A minibinder against a DUF402 domain-containing protein

The surface covered by the binder lay along the target's N-terminal strand, a second strand from the middle of its chain, and the neighbouring loops. It mixed basic, acidic and hydrophobic side chains with exposed backbone. The target came from Streptomycetaceae, and the binder had 76 residues.

Target sequence: MLKAGRQKVRYAAAVLHDDGVRIGVTAPWALPRVRDFGFVRFEPGDVFTEHYWRDRWYAVKEVRGPGGRLKGWYCDITRPAVVTDDGVCVEDLDLDLWRSADGGTVLRLDEDEFARSGLAVRDPEAAGRALGALEELEALARGGGFSALLAG

Starting binder: MSRLLRIDLDREDTEEERERAYRRAEREHRRRGLDPRERRQTFEFPLEGGFVRTVTIDYDPETDEITILELRIEQR

This is the structural model for those sequences.
Amino acid sequence: MLKAGRQKVRYAAAVLHDDGVRIGVTAPWALPRVRDFGFVRFEPGDVFTEHYWRDRWYAVKEVRGPGGRLKGWYCDITRPAVVTDDGVCVEDLDLDLWRSADGGTVLRLDEDEFARSGLAVRDPEAAGRALGALEELEALARGGGFSALLAG
Amino acid sequence: MSRLLRIDLDREDTEEERERAYRRAEREHRRRGLDPRERRQTFEFPLEGGFVRTVTIDYDPETDEITILELRIEQR
């Protein structure tokens, strides 16, 4: 019986940008399986441009298909990233958001997983930060998108 | 691209991922004929794209049960 349900995922990514607050990296979708969310499919050959902040409670990932077509943005609610010379360490907090390429679809994801995680009891400040971060991202996604957030 | 970094993500397993890892680890445990005094074992399963799935288990010889201690996916 598995007592801790945590999975550790480690992969290489190429640095595109790092201004000391936000680090942007690129990595291909390299896992062998298609991940089908219904509203989007992540497939071999997709390329993720991933943005992590040292001072924000989310990561924003631009997803393009093999031909360079924008699929949308998959956003994770996380603790702020810890960036060292060796890499970027990120703790996922079980809330996610999807924004379609044209902004016509904005979906909040995995709220039941967040509720079942127990974070609100264990660390109510972090849970508040996570919920606030999701609200911030949703407002951006429904407005003009992430271009201003990702400028630089 | 001038610099590579590693991304380390710590997240909850899905039930599907856990069950798949369990079945594969159980099959390899049975196939290898392991010393019953060696309770902790690690299996590596190659994936496409240079990734390796690593499953660490605890085998209880009294109950003949396998418990997953750790799941890892790592680009090598």
């Amino acid at each position: 019986m598995l007592k801790a349900g945590r999975q550790k995922v480690r992969y290489a990514a190429a640095v595109l940008h790092d201004d000391g607050v936000r680090i942007g990296v690129t990595a291909p979708w390299a896992l062998p399986r298609v991940r089908d969310f219904g509203f989007v499919r992540f497939e071999p050959g997709d390329v993720f441009t991933e943005h992590y902040w040292r001072d924000r409670w989310y990561a924003v990932k631009e997803v393009r298909g093999p031909g360079g077509r924008l699929k949308g943005w998959y956003c994770d609610i996380t603790r702020p990233a810890v960036v060292t010379d060796d890499g970027v360490c990120v703790e996922d907090l079980d809330l996610d958001l999807w924004r379609s390429a044209d902004g016509g679809t904005v979906l909040r994801l995995d709220e039941d997983e967040f509720a079942r995680s127990g974070l609100a009891v264990r660390d109510p400040e972090a849970a508040g930060r996570a919920l606030g971060a999701l609200e911030e991202l949703e407002a951006l996604a429904r407005g003009g998108g992430f271009s201003a957030l990702l400028a630089g | 691209m001038s610099r590579l970094l590693r991304i380390d993500l710590d997240r909850e397993d899905t039930e599907e991922e856990r069950e798949r890892a369990y079945r594969r680890a159980e099959r390899e445990h049975r196939r290898r004929g392991l010393d019953p005094r060696e309770r902790r074992q690690t299996f590596e399963f190659p994936l496409e794209g240079g990734f390796v799935r690593t499953v660490t288990i605890d085998y209880d010889p009294e109950t003949d049960e396998i418990t997953i201690l750790e799941l890892r996916i790592e680009q090598r």

All structures and changes in binding were computed, not measured. The starting binder, which could not be placed on the target with confidence, served as the first lead. Every edit refers to a binder position.

Design 1. R11V was predicted to boost binding and became the current lead. A well-defined complex emerged, in which Val11, on the binder's first strand, made a backbone hydrogen bond with target Gln7 and packed against target Gln7 and Asp92. Valine's branched side chain favors strands and may have helped this segment pair with the target.

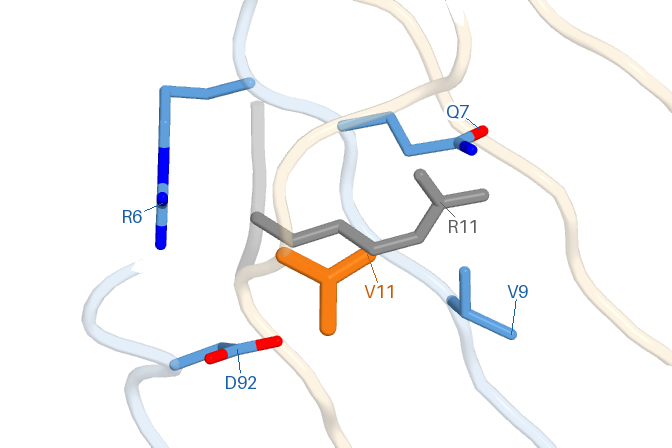
R11V beside target Arg6, Gln7, Val9 and Asp92, with the old side chain gray, the new one orange and target residues blue. Each close-up shows one of several predicted models, with close polar atoms joined by dashes; a bond that most other predictions lack is treated as absent in the text.

Design 2. R72Y ranked lower than the current lead and was dropped. Arg72, on the binder's fourth strand, had rested against target Lys8, close to the positive charges of that residue and target Arg10. Tyrosine removed the like charge, yet the binder's placement became uncertain, leaving no reliable contacts to explain why.

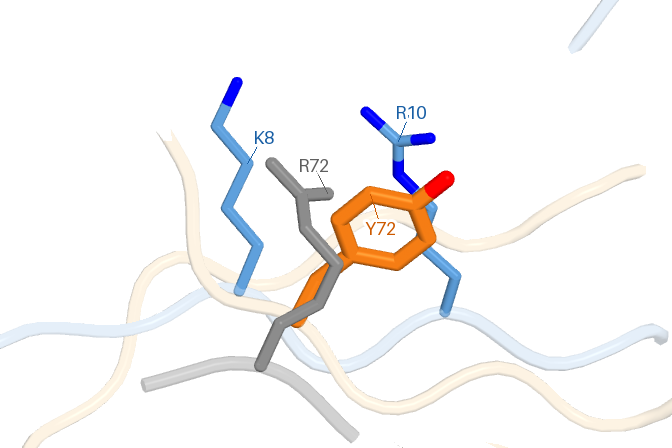
R72Y with target Lys8 and Arg10.

Design 3. L71N was expected to reduce affinity and was not kept. Leu71, also on the fourth strand, had paired through its backbone with target Lys8. With asparagine, no dependable binding arrangement was found. Asparagine is a poor strand former, which may have unsettled the pairing.

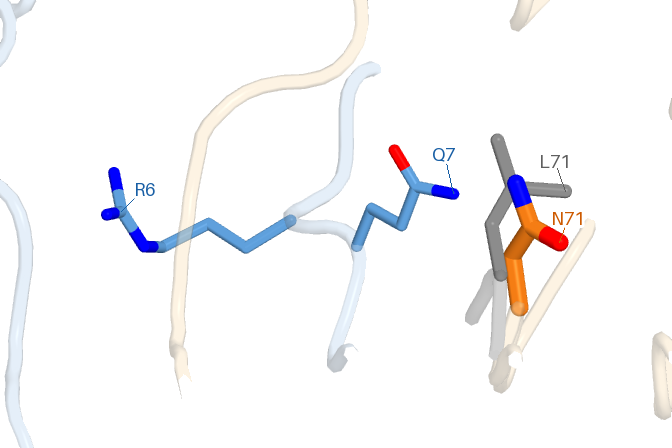
L71N with target Arg6 and Gln7.

Design 4. With D8A, predicted affinity decreased sharply, and the lead stood. Asp8, on the first strand, had formed a salt bridge with target Arg10, packed on target Arg10 and Cys89, and made backbone hydrogen bonds with target Val88 and Val90. The alanine variant had no well-defined position on the target, suggesting that an acid or a larger side chain was needed here.

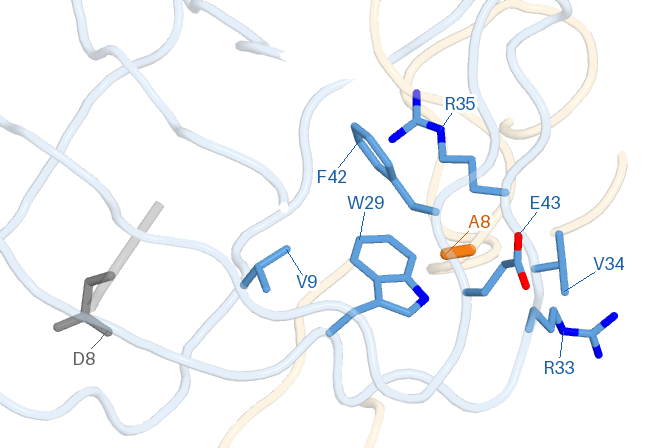
D8A, laid onto the earlier design's pose, with target Val9, Trp29, Arg33, Arg35, Phe42 and Glu43.

Design 5. D8E was predicted to boost binding greatly and became the current lead. Glu8 kept the backbone bonds and the packing on target Arg10, although the salt bridge and the contact with target Cys89 were absent from this model. Binder Asp10 gained packing on target Glu91, while binder Arg18 left target Ala4. The longer acid may have suited the strand better, but the contacts did not explain so large a gain.

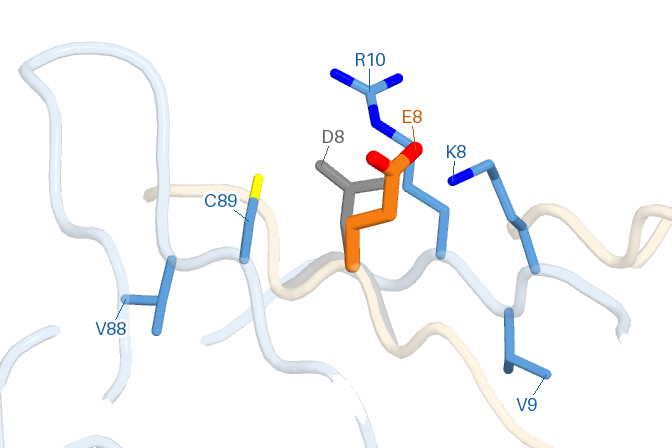
D8E with target Lys8, Val9, Arg10, Val88 and Cys89.

Design 6. R18K was far inferior by the score and was discarded. Arg18, on the first helix, had only grazed target Gly5, whereas Lys18 packed on target Leu2. Binder Thr67 and Ile68 also reached the target's N-terminus, but first-strand packing on target Val88 and Asp94 disappeared, as did a backbone bond from binder Asp13 to target Gly5. Binder Arg20 also approached the like charge of target Arg33. Despite preserving charge, the edit seemed to shift the wider interface.

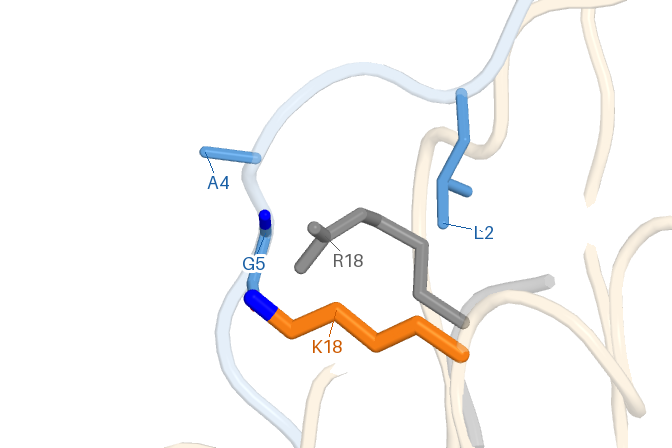
R18K with target Leu2, Ala4 and Gly5.

Design 7. D10E was predicted to diminish binding, leaving the lead unchanged. Asp10, on the first strand, had formed salt bridges with target Arg6 and Lys8. Glu10 kept the first, along with the backbone bonds to target Val90 and Asp92, but lost the second and sat near the negative charge of target Glu91. The shorter acid probably fitted better between the two basic residues.

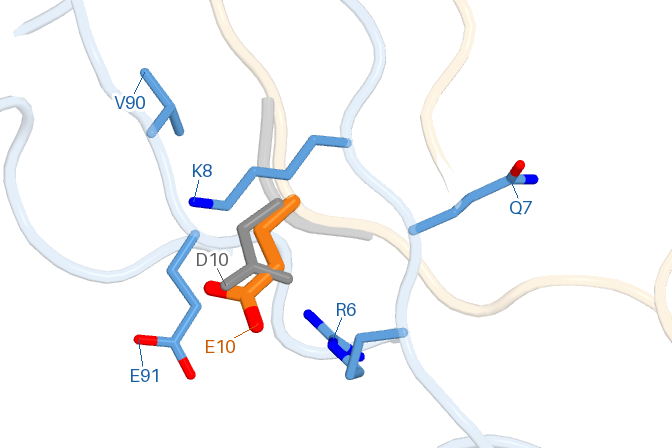
D10E with target Arg6, Gln7, Lys8, Val90 and Glu91.

Design 8. V11R+G49F ranked far lower and was set aside. Arg11 retained the backbone bond to target Gln7 but no longer packed on it. Loop residue Gly49 had made no lasting contact, whereas Phe49 lay against target Ala30, Leu31, Pro32 and Pro44. Reversing design 1 plausibly hurt, though replacing a flexible glycine could also have strained the loop.

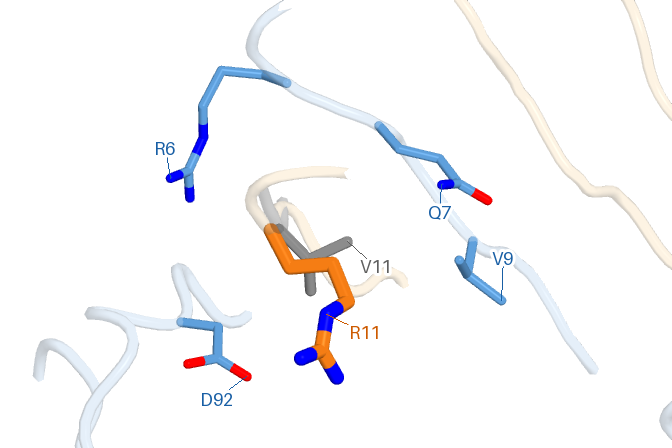
The V11R edit with target Arg6, Gln7, Val9 and Asp92.

Design 9. Predicted affinity decreased with L9A+D10E, and neither edit was kept. Ala9 preserved the first strand's backbone bond with target Val9 but lost leucine's packing on target Tyr11 and Val90. Glu10 made neither of aspartate's salt bridges and again approached target Glu91. Since D10E had ranked lower alone, the cost of L9A remained unclear.

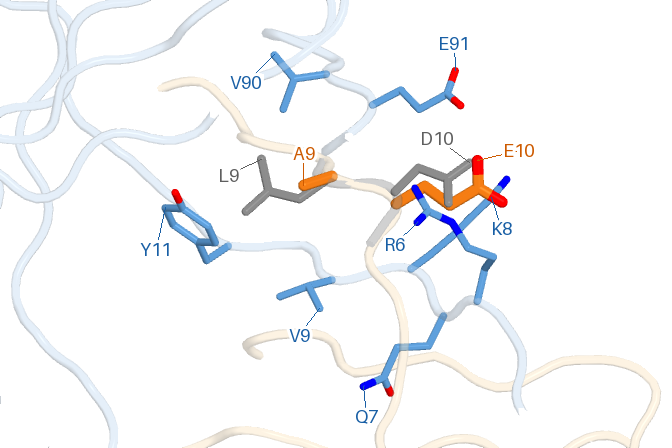
L9A+D10E with target Arg6, Lys8, Val9, Tyr11, Val90 and Glu91.

Design 10. R6E left predicted affinity about the same, and the lead stayed. Binder Arg6, on the first strand, had packed against target Arg10 despite their like charges. Glu6 lost that contact and a backbone bond to target Asp86, while binder Glu8 gained a salt bridge with target Arg10 and packing on target Lys8. These changes may have offset one another.

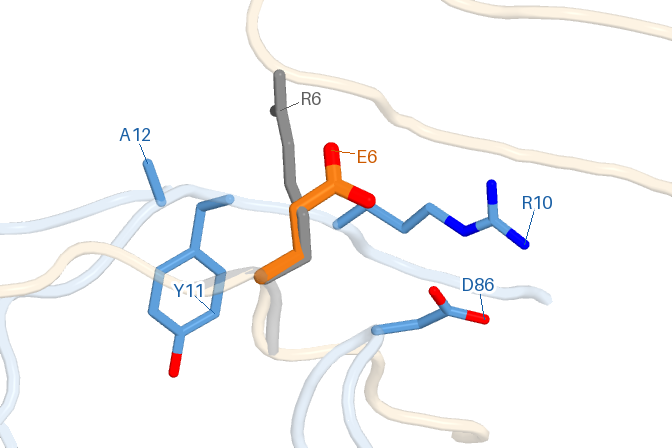
R6E with target Arg10, Tyr11, Ala12 and Asp86.

Design 11. F51Q+E74L was expected to reduce affinity substantially and was dropped. Phe51, on the third strand, had covered target Tyr11, Ala30 and Leu31, while Gln51 merely brushed the last of these. On the fourth strand, Leu74 still packed on target Arg10 but could not replace glutamate's salt bridge. New salt bridges from binder Glu8 and Glu70 apparently did not compensate. Either edit could have been responsible.

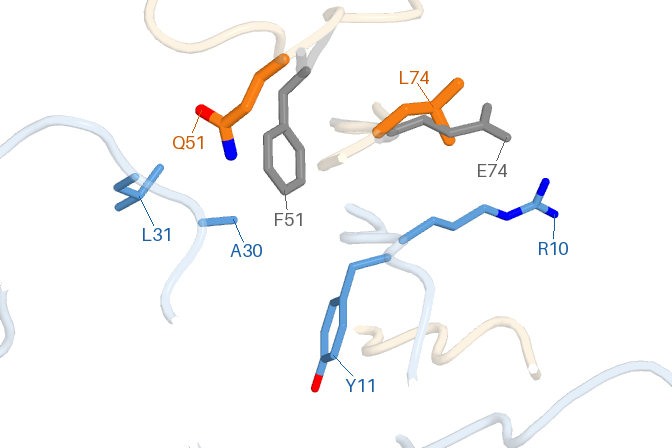
F51Q+E74L with target Arg10, Tyr11, Ala30 and Leu31.

Design 12. E12P was superior by the score and became the current lead. Glu12, at the end of the first strand, had pressed against target Asp94, another acid. Pro12 packed on target Asp92 instead. Relief of repulsion, perhaps with a stiffer backbone, probably outweighed the loss of binder Glu8's packing on target Arg10.

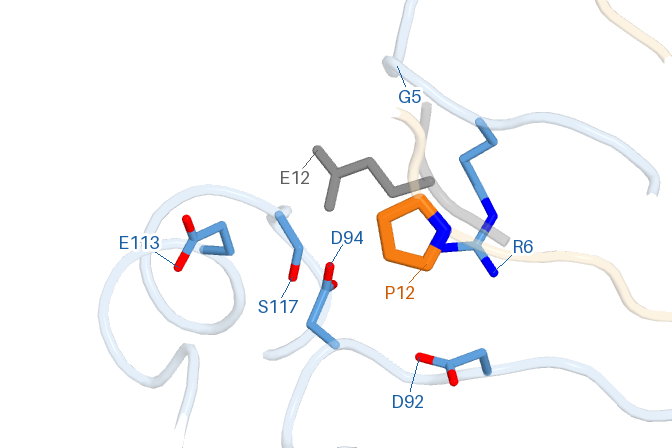
E12P with target Gly5, Arg6, Asp92 and Asp94.

Design 13. L9Q ranked about level with the current lead and was not adopted. Gln9 gave up leucine's packing on target Tyr11 but hydrogen-bonded to target Tyr11, Tyr52 and Lys61, keeping its contacts with target Val9 and Val90. Polar bonds appeared able to stand in for some hydrophobic packing here.

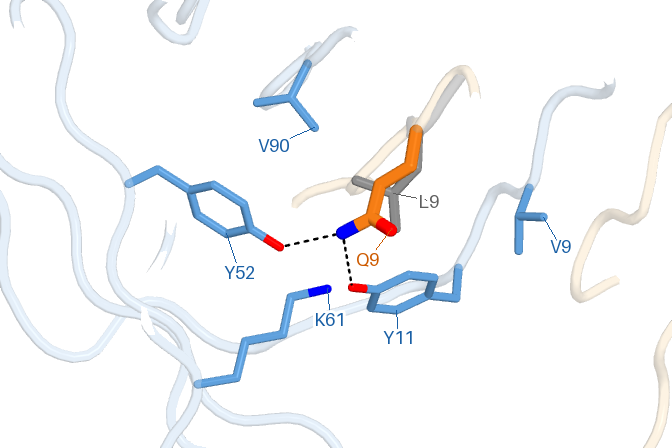
L9Q with target Val9, Tyr11, Tyr52, Lys61 and Val90.

Design 14. L4E+I73L was expected to enhance affinity and became the current lead. At the start of the first strand, Leu4 had packed on target Ala14, and Glu4 packed on target Ala12. Leu73 made the same fourth-strand backbone bonds to target Lys8 and Arg10 as isoleucine. Binder Arg72 no longer sat near the like charge of target Arg10, which may have helped, but neither edit could be credited alone.

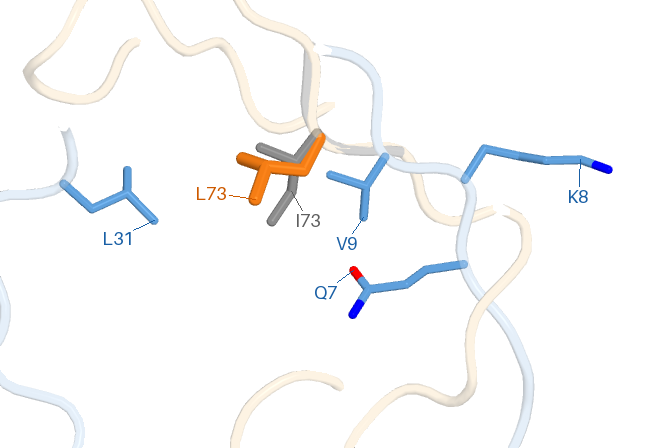
The I73L edit with target Gln7, Lys8, Val9 and Leu31.

Design 15. R6L was predicted to leave binding essentially unchanged, so the lead was retained. Leu6 packed on target Arg10 and Ala12 as arginine had, without the like charge, but lost the backbone bond to target Asp86. Together with design 10, this suggested a tolerant position.

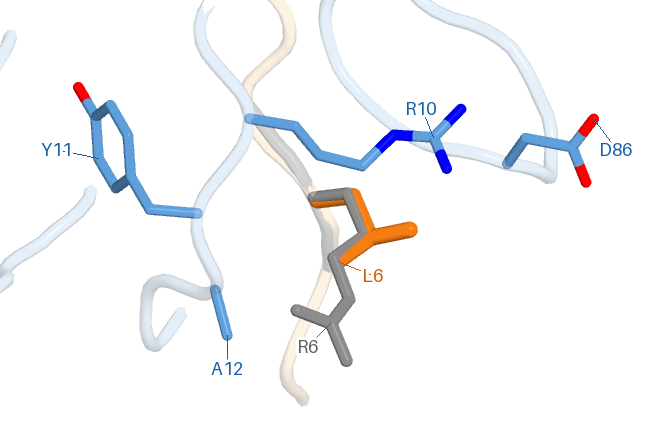
R6L with target Arg10, Tyr11, Ala12 and Asp86.

Design 16. L73A+E74Y was predicted to diminish binding and was not carried forward. Ala73 kept both backbone bonds, while Tyr74 packed on target Arg10 without glutamate's salt bridge. Binder Asp10 also lost its bridge to target Lys8. As in design 11, removing the acid at position 74 accompanied a decline, but again a second edit clouded the cause.

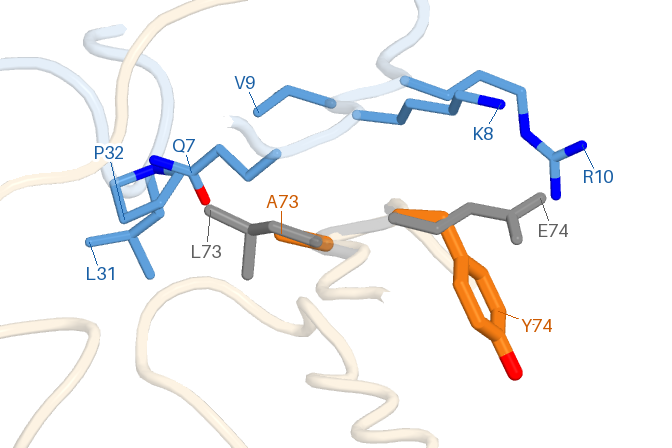
L73A+E74Y with target Gln7, Lys8, Val9, Arg10, Leu31 and Pro32.

The best overall was design 14, carrying L4E+D8E+R11V+E12P+I73L. It ranked far higher than the start and had a confidently predicted interface.

Final binder: MSRELRIELDVPDTEEERERAYRRAEREHRRRGLDPRERRQTFEFPLEGGFVRTVTIDYDPETDEITILELRLEQR

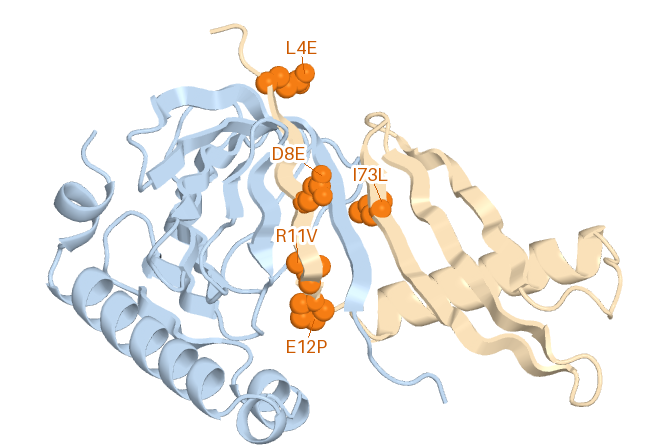
The final complex, with the target pale blue, the binder pale orange and side chains that differ from the start as orange spheres.

The predictions favored a binder built on strand pairing. Its first strand bonded to both the target's N-terminal strand and the stretch from target Asp86 to Asp92, while its fourth strand paired with target Lys8 and Arg10. Binder Leu5, Ile7 and Phe51 supplied hydrophobic packing, the last two around target Tyr11.

Acids were favored opposite the target's basic residues, and their length mattered. Binder position 8 preferred glutamate, which bridged to target Arg10 in the final model, and position 10 preferred aspartate, which reached target Arg6 and Lys8. Binder Glu74 also bridged to target Arg10, though its value was never isolated. The models further favored binder Val11 against target Gln7, an uncharged Pro12 beside target Asp92 and Asp94, and Arg18, which in the final complex hydrogen-bonded to the backbone of target Lys3 and Arg6.

Binder position 6 tolerated basic, acidic or hydrophobic side chains, and position 9 took leucine or glutamine. The predictions argued against alanine at binder position 8, glutamate at 10 or 12, lysine at 18, asparagine at 71 and tyrosine at 72.